# Side-chain replacements in a nanobody against a Helicobacter protein

The target is the putative Se/S carrier protein-like domain-containing protein from Helicobacter sp. MIT 99-5507.

Target sequence: MQKKKNKAMKGYLIFDVDFYAFQVEKLLKQSKISHKITTIPREISSDCGIAIYIDDFSLVDLLLTNYNIPYKFKEIKN

Starting nanobody, numbered sequentially: QVQLVESGGGLVQAEGSLRLSCLVSGDTSDSDSMGWYRQAPGKQREFVARILSGGRINYADSVRGRFTISKDNSKKTLYLQMGSLQPEDTAVYYCRLIDGSNYWGQGTQVTVSS

The predicted pose of the binder on its target:
Amino acid sequence: MQKKKNKAMKGYLIFDVDFYAFQVEKLLKQSKISHKITTIPREISSDCGIAIYIDDFSLVDLLLTNYNIPYKFKEIKN
Amino acid sequence: QVQLVESGGGLVQAEGSLRLSCLVSGDTSDSDSMGWYRQAPGKQREFVARILSGGRINYADSVRGRFTISKDNSKKTLYLQMGSLQPEDTAVYYCRLIDGSNYWGQGTQVTVSS
């Protein structure tokens, strides 16, 4: 039987270049979506760079798709 | 390189059922998050269902209890079993690889007649 309520899908947005990270930050602020600028966690990648932590991927999923902003998403498992 | 190919769409009467398939090819992991999305004419694309990398499943409220997402890793295939179909479910349905880089299929048309 399917669950009646979805759990929040927490995780990191990761970008190939910092330009996309700043572009997304601006969009998230304009949309008043909770986020935190951070560095890419070492357990995800040894690469240096900016990541954006988000509390619920469902809030940004199609927003970023509609603006054609390339990103990678890595979910945090609890 | 990843390719996603949807199939199983078609014309079906209201209250009917349909199973969509999405064949995944290329460099992917069995734990990659995947999902189904849909876009009706004149509307924005919307989320339908997704399987997260940890195996948890999310559904849009509009399909919860009627649709079932599943994955068969041995066949590299993502499924969407659609039941109790209604005319408002008419849309192009897209398969998507979410975790990592974002890949989309070309879509398969589902039309539900009254």

All structures and binding outcomes here are computed predictions, with no measurements behind them.

## Variant 1

With serine 33 to leucine (CDR1) and asparagine 58 to aspartate (CDR2), the binder is predicted to underperform the starting design, which remains the reference. Leu33 packs against the target's helical Asp61, while Asp58 loses the contact with target Asn6. The pose shifts, perhaps to accommodate leucine, pulling binder Arg50 off target Met9.

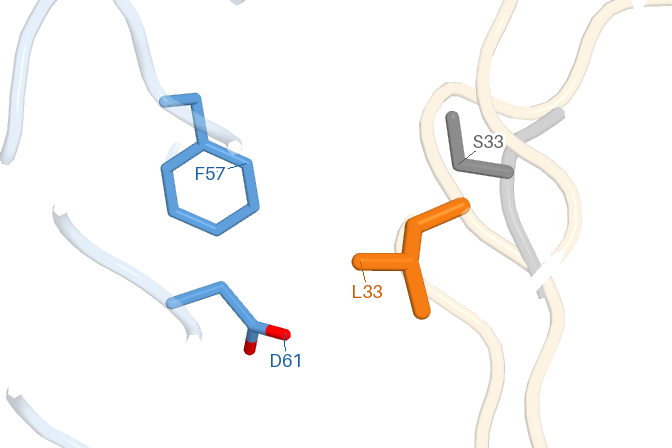
Serine 33 to leucine near target Phe57 and Asp61, with the old binder overlaid on the new pose (old side chain gray, new orange, target blue). Each close-up shows one of several predicted models, with close polar atoms joined by dashes; the text follows the consensus of the predictions, so the two can differ.

## Variant 2

With leucine 52 to arginine and asparagine 58 to aspartate, both in CDR2, predicted affinity rises, making this the reference. Leu52 only packed against target Met9 and Glu75. Arginine's long chain keeps that packing, while its charged tip adds a salt bridge to Glu75 and hydrogen bonds to the target backbone at Lys7 and Ala8. Asp58 touches target Asn6 as asparagine did, so arginine is the likelier contributor.

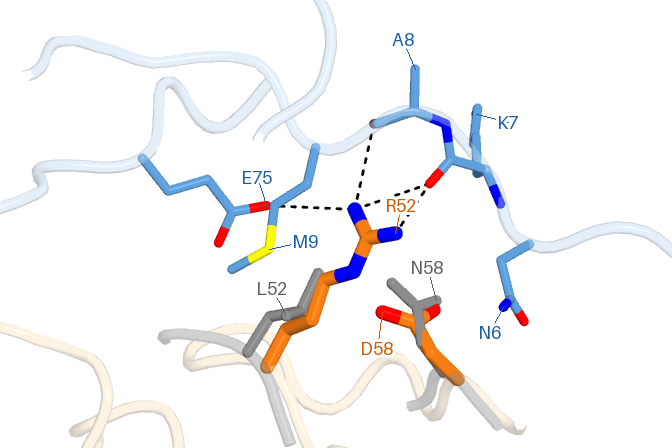
Leucine 52 to arginine and asparagine 58 to aspartate, with target Asn6, Lys7, Ala8, Met9 and Glu75.

## Variant 3

When it comes to arginine 52 to threonine and tyrosine 59 to tryptophan, modelled binding gets worse, so both are dropped. Short, neutral threonine reaches only target Met9, giving up the salt bridge and backbone bonds. Trp59 preserves its main-chain bond to target Asn6, which points to position 52 as the cause.

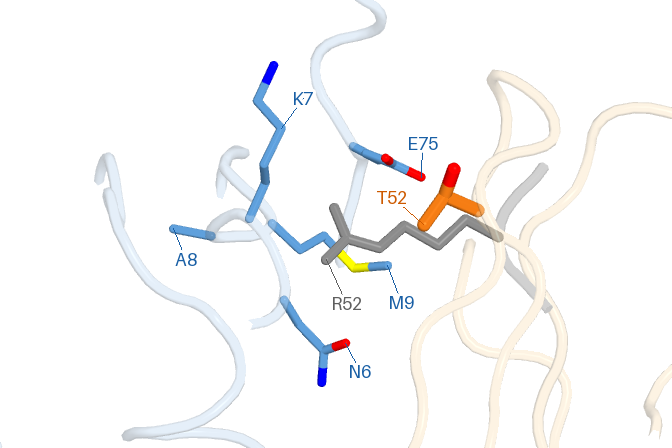
Arginine 52 to threonine, with target Lys7, Ala8, Met9 and Glu75.

## Variant 4

With arginine 50 to lysine, arginine 56 to glycine and serine 101 to aspartate, the binder is expected to trail the reference, which stays. In CDR2, Lys50 keeps target Met9 but loses the Asp61 salt bridge, and Gly56 gives up packing on target Lys7. Binder Arg52 also loses its bridge. A new one from CDR3's Asp101 to target Lys72 apparently cannot compensate.

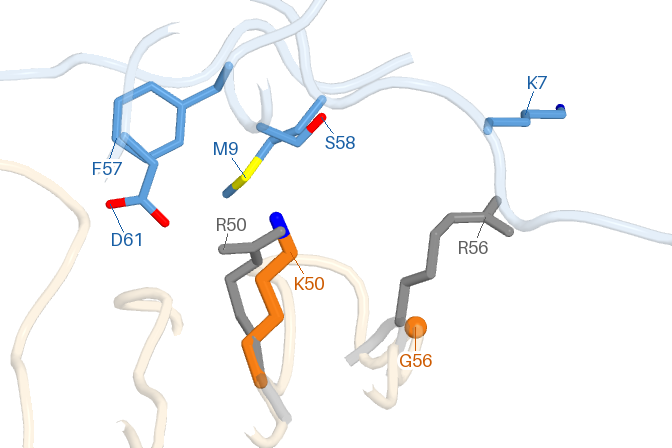
Arginine 50 to lysine and arginine 56 to glycine, with target Lys7, Met9 and Asp61.

## Variant 5

With arginine 96 to lysine, isoleucine 98 to leucine and glycine 100 to arginine, all in CDR3, computed affinity falls and the reference stands. Arg96 both bridged to target Asp61 and hydrogen-bonded to Tyr71; lysine, with its smaller charged group, holds neither here. Leu98 loosens the packing on target Phe57, and Arg100 only grazes target Tyr71.

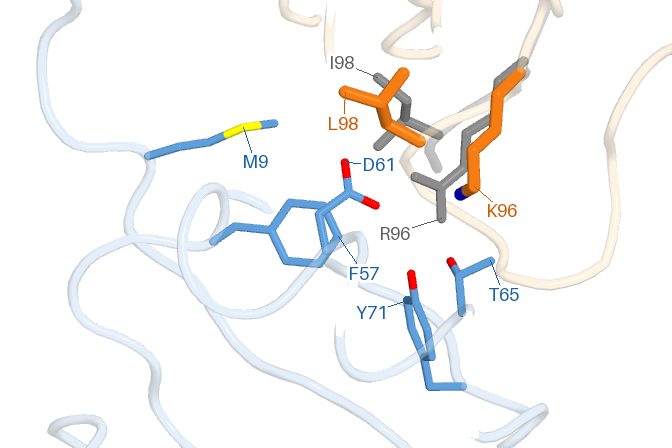
Arginine 96 to lysine and isoleucine 98 to leucine, with target Phe57, Asp61 and Tyr71.

## Variant 6

For serine 53 to leucine (CDR2) and asparagine 102 to serine (CDR3), predicted binding improves, and both are kept. Leu53 trades a hydrogen bond to target Lys77 for packing on Glu75 and Lys77, plus a main-chain bond to Glu75. The carbon stems of these charged residues plausibly suit a hydrophobic neighbor. Position 102 makes little contact either way.

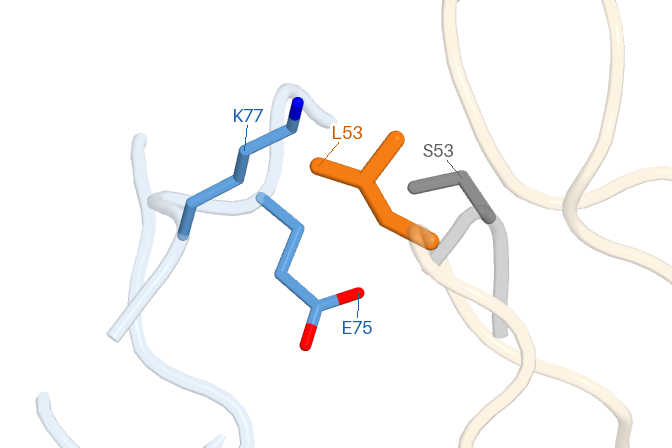
Serine 53 to leucine, with target Glu75 and Lys77.

## Variant 7

With aspartate 99 to asparagine, glycine 100 to phenylalanine and serine 102 to tyrosine, the binder is predicted to outbind the reference and replaces it. Formerly loose CDR3 positions now engage a target strand. Asn99 bonds to the backbone of target Phe73 through both main chain and side chain, and Phe100 lays its ring against target Lys72. Tyr102 sits lightly nearby. Their individual contributions cannot be separated.

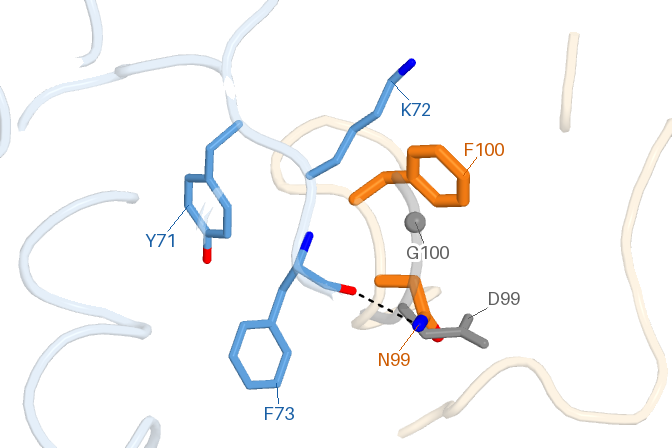
Aspartate 99 to asparagine and glycine 100 to phenylalanine, with target Tyr71, Lys72 and Phe73.

## Variant 8

With arginine 52 to leucine and tyrosine 102 to arginine, predicted affinity falls sharply, and the reference holds. No reliable binding arrangement emerges. Leucine cannot supply Arg52's polar bonds, and Arg102 may bring positive charge near target Lys72. Still, the starting design docked with Leu52, so lost contacts do not fully explain the drop.

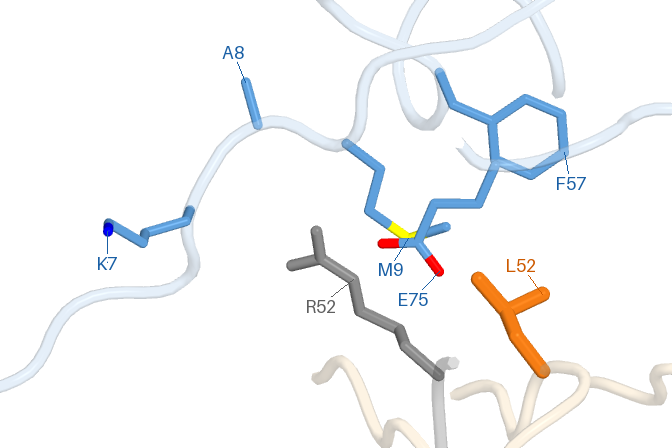
Arginine 52 to leucine, with target Lys7, Ala8, Met9 and Glu75.

## Variant 9

As for isoleucine 57 to leucine, tyrosine 59 to tryptophan and arginine 96 to glutamine, modelled binding gets much worse, and none is kept. The binder's placement becomes uncertain. Its Ile57 had little contact and Trp59 docked in variant 3, so suspicion falls on neutral Gln96, which cannot form a salt bridge with target Asp61.

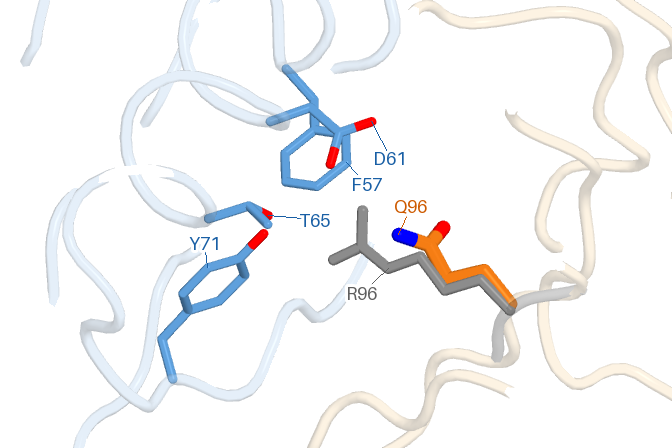
Arginine 96 to glutamine, overlaid on the earlier pose, with target Asp61 and Tyr71.

## Variant 10

With arginine 52 to glutamine, leucine 53 to tryptophan and asparagine 99 to lysine, the binder is expected to fall far below the reference, which stays. No dependable complex is found. Gln52 lacks the charge for target Glu75, Trp53 adds bulk beside it, and Lys99 removes the amide that bonded to target Phe73. Any could contribute.

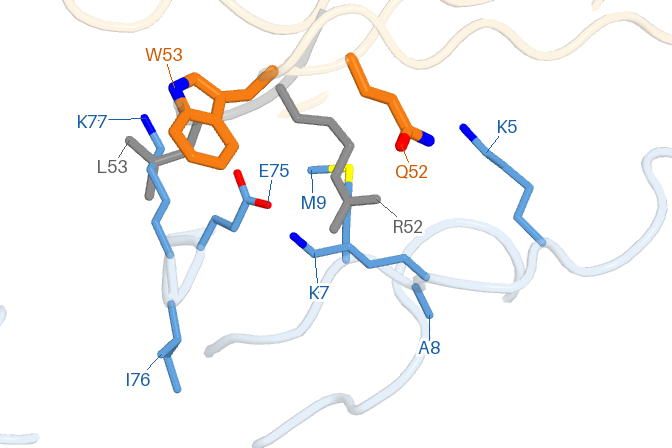
Arginine 52 to glutamine and leucine 53 to tryptophan, with target Lys7, Ala8, Glu75 and Lys77.

## Variant 11

With leucine 53 to lysine, arginine 96 to leucine and asparagine 99 to methionine, computed affinity drops steeply, and all are discarded. The docking is unresolved. Hydrophobic side chains at 96 and 99 cannot reproduce the polar bonds to target Asp61, Tyr71 and Phe73, and Lys53 may repel target Lys77.

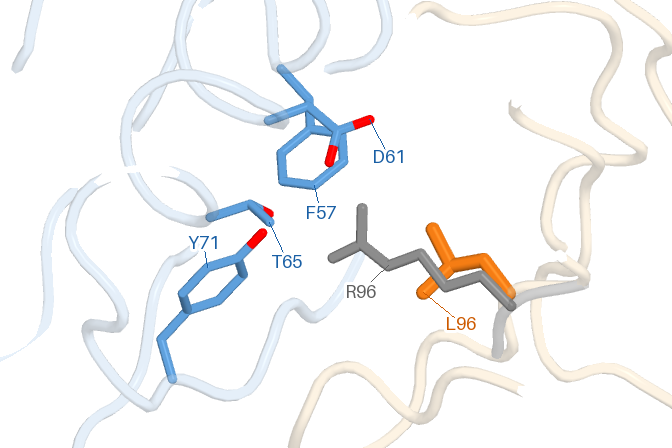
Arginine 96 to leucine, overlaid on the earlier pose, with target Asp61 and Tyr71.

## Variant 12

Turning to arginine 52 to leucine and phenylalanine 100 to glycine, predicted binding gets far worse, leaving the reference unchanged. No trustworthy pose appears. Both restore starting residues, presumably sacrificing the bridge to target Glu75 and the packing on Lys72 together.

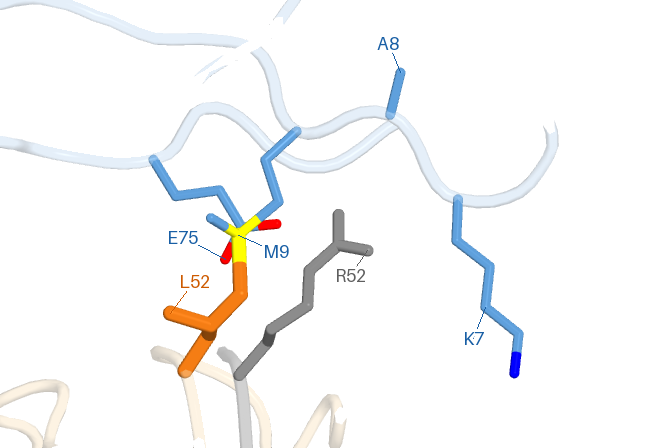
Arginine 52 to leucine, with target Met9, Glu75 and the Lys7–Ala8 loop.

## Variant 13

With arginine 96 to glutamate and asparagine 99 to methionine, the binder is predicted to lag far behind the reference, which stands. Its position cannot be assigned with confidence. Glu96 would face target Asp61 with a like charge, probably turning attraction into repulsion, while Met99 has no amide for the backbone of target Phe73.

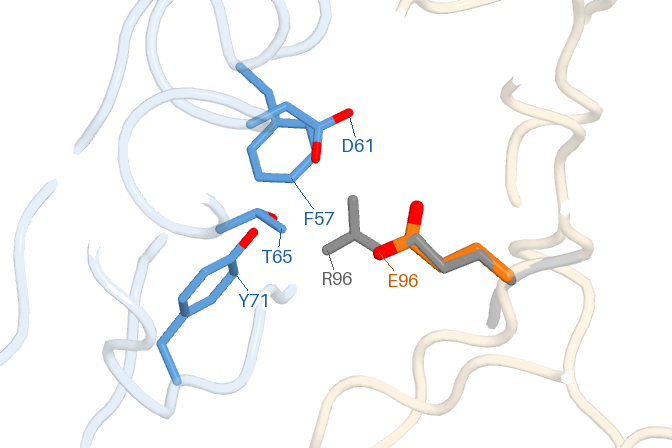
Arginine 96 to glutamate, overlaid on the earlier pose, with target Asp61 and Tyr71.

## Variant 14

With leucine 53 to tryptophan and tyrosine 102 to leucine, modelled affinity falls, so neither carries forward. Trp53 still packs on target Lys77 but loses both contacts with Glu75, suggesting the ring fits less well than leucine. New contacts, Leu102 with target Pro70 and a salt bridge from binder Asp32 to target Lys77, seem insufficient.

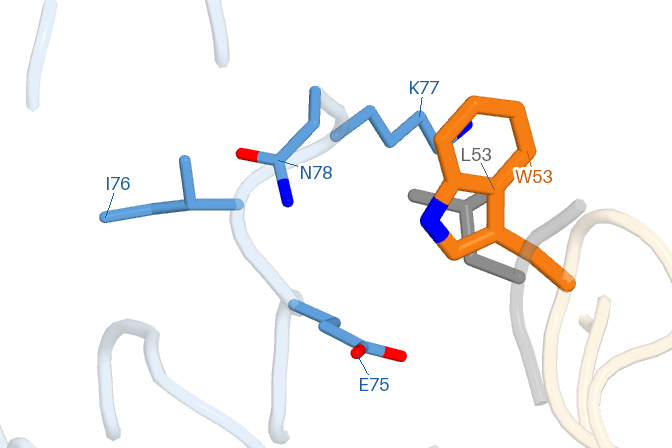
Leucine 53 to tryptophan, with target Glu75 and Lys77.

## Variant 15

For isoleucine 57 to threonine, arginine 96 to asparagine and tyrosine 102 to histidine, predicted binding gets much worse, and the reference stays. No clear docking results. Binder positions 57 and 102 made only glancing contacts, so the likeliest problem is Asn96, too short and uncharged to replace arginine at target Asp61.

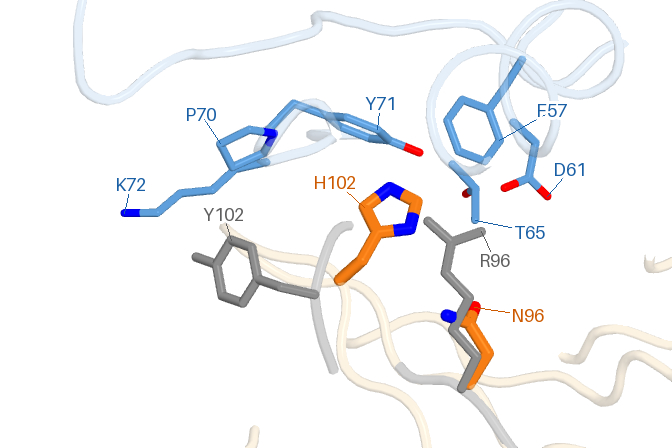
Arginine 96 to asparagine and tyrosine 102 to histidine, overlaid on the earlier pose, with target Asp61, Pro70, Tyr71 and Lys72.

## Variant 16

With arginine 52 to leucine, arginine 56 to lysine and aspartate 58 to asparagine, the binder is expected to underperform the reference by far, and is set aside. The pose is unreliable. Lys56 retains a positive charge near target Lys7, and Asn58 previously contacted target Asn6, leaving the loss of Arg52's bonds as the main suspect.

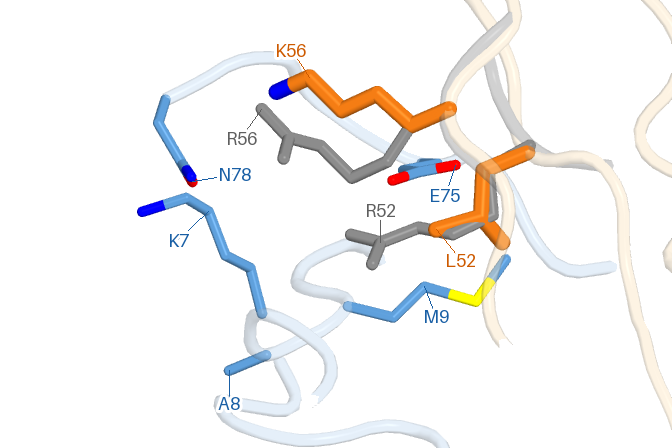
Arginine 52 to leucine and arginine 56 to lysine, overlaid on the earlier pose, with target Lys7, Ala8, Met9 and Glu75.

## Variant 17

With asparagine 99 to serine and tyrosine 102 to leucine, computed affinity declines, and the reference holds. Ser99 keeps the main-chain bond to target Phe73 but loses the side-chain one, probably for lack of reach. Leu102 again packs on target Pro70, though it could share the blame.

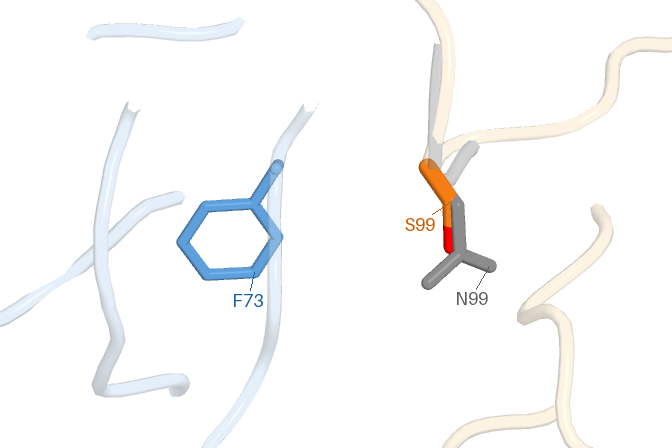
Asparagine 99 to serine, with target Phe73.

## Variant 18

When it comes to arginine 52 to leucine, arginine 56 to serine and phenylalanine 100 to glycine, predicted binding gets far worse, and none is retained. No convincing complex forms. Ser56 removes a like charge near target Lys7, but that evidently does not rescue the two replacements shared with variant 12.

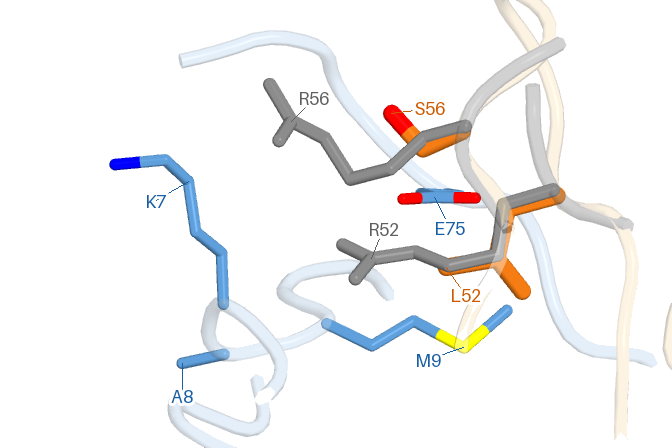
Arginine 52 to leucine and arginine 56 to serine, overlaid on the earlier pose, with target Lys7, Ala8, Met9 and Glu75.

## Variant 19

With arginine 50 to leucine, aspartate 58 to glycine and arginine 96 to lysine, the binder is predicted to trail the reference widely, and is dropped. Lys96 bridges to target Asp61 this time but misses Tyr71. Leu50 loses the other Asp61 bridge and only brushes target Met9, while Gly58 scarcely reaches target Asn6. Binder Leu53 also lets go of target Glu75, suggesting the loosening spreads.

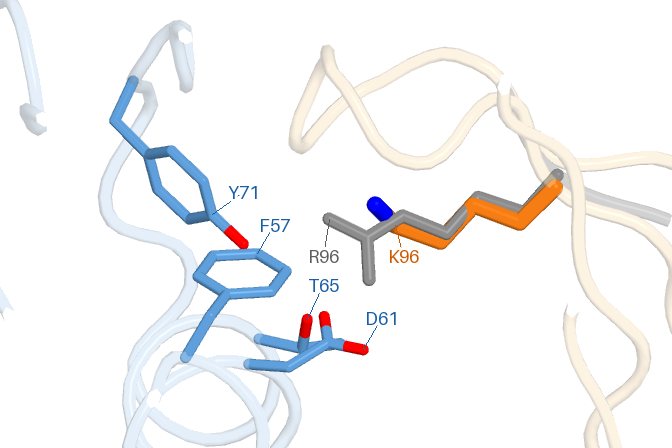
Arginine 96 to lysine, with target Phe57, Asp61, Thr65 and Tyr71.

## What the predictions favor

The best design is variant 7, predicted to bind far better than the start, with a confidently modelled interface. It carries Arg52, Leu53, Asp58, Asn99, Phe100 and Tyr102.

Final sequence: QVQLVESGGGLVQAEGSLRLSCLVSGDTSDSDSMGWYRQAPGKQREFVARIRLGGRIDYADSVRGRFTISKDNSKKTLYLQMGSLQPEDTAVYYCRLINFSYYWGQGTQVTVSS

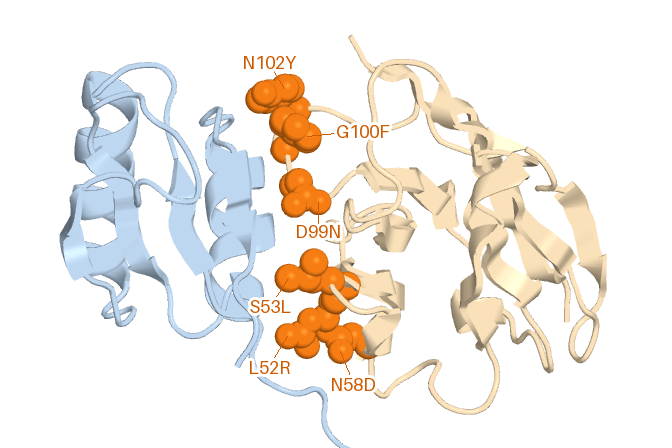
The final complex, with the target pale blue, the binder pale orange and side chains that differ from the start as orange spheres.

The predictions favor arginines at binder positions 50 and 96, both pairing with target Asp61, and at 52, linking target Glu75 to the Lys7–Ala8 backbone. They also favor leucine at 53 against target Glu75 and Lys77, asparagine at 99 for the backbone of target Phe73, and phenylalanine at 100 against target Lys72. Binder Tyr37, Ile98 and Trp104 supply packing on the target's helical residues.

Avoid neutral or acidic replacements for those three arginines, and do not assume lysine is equivalent. Tryptophan at 53 and loss of the amide at 99 also look unfavorable. Because every variant combines replacements, these preferences for individual positions remain inferences.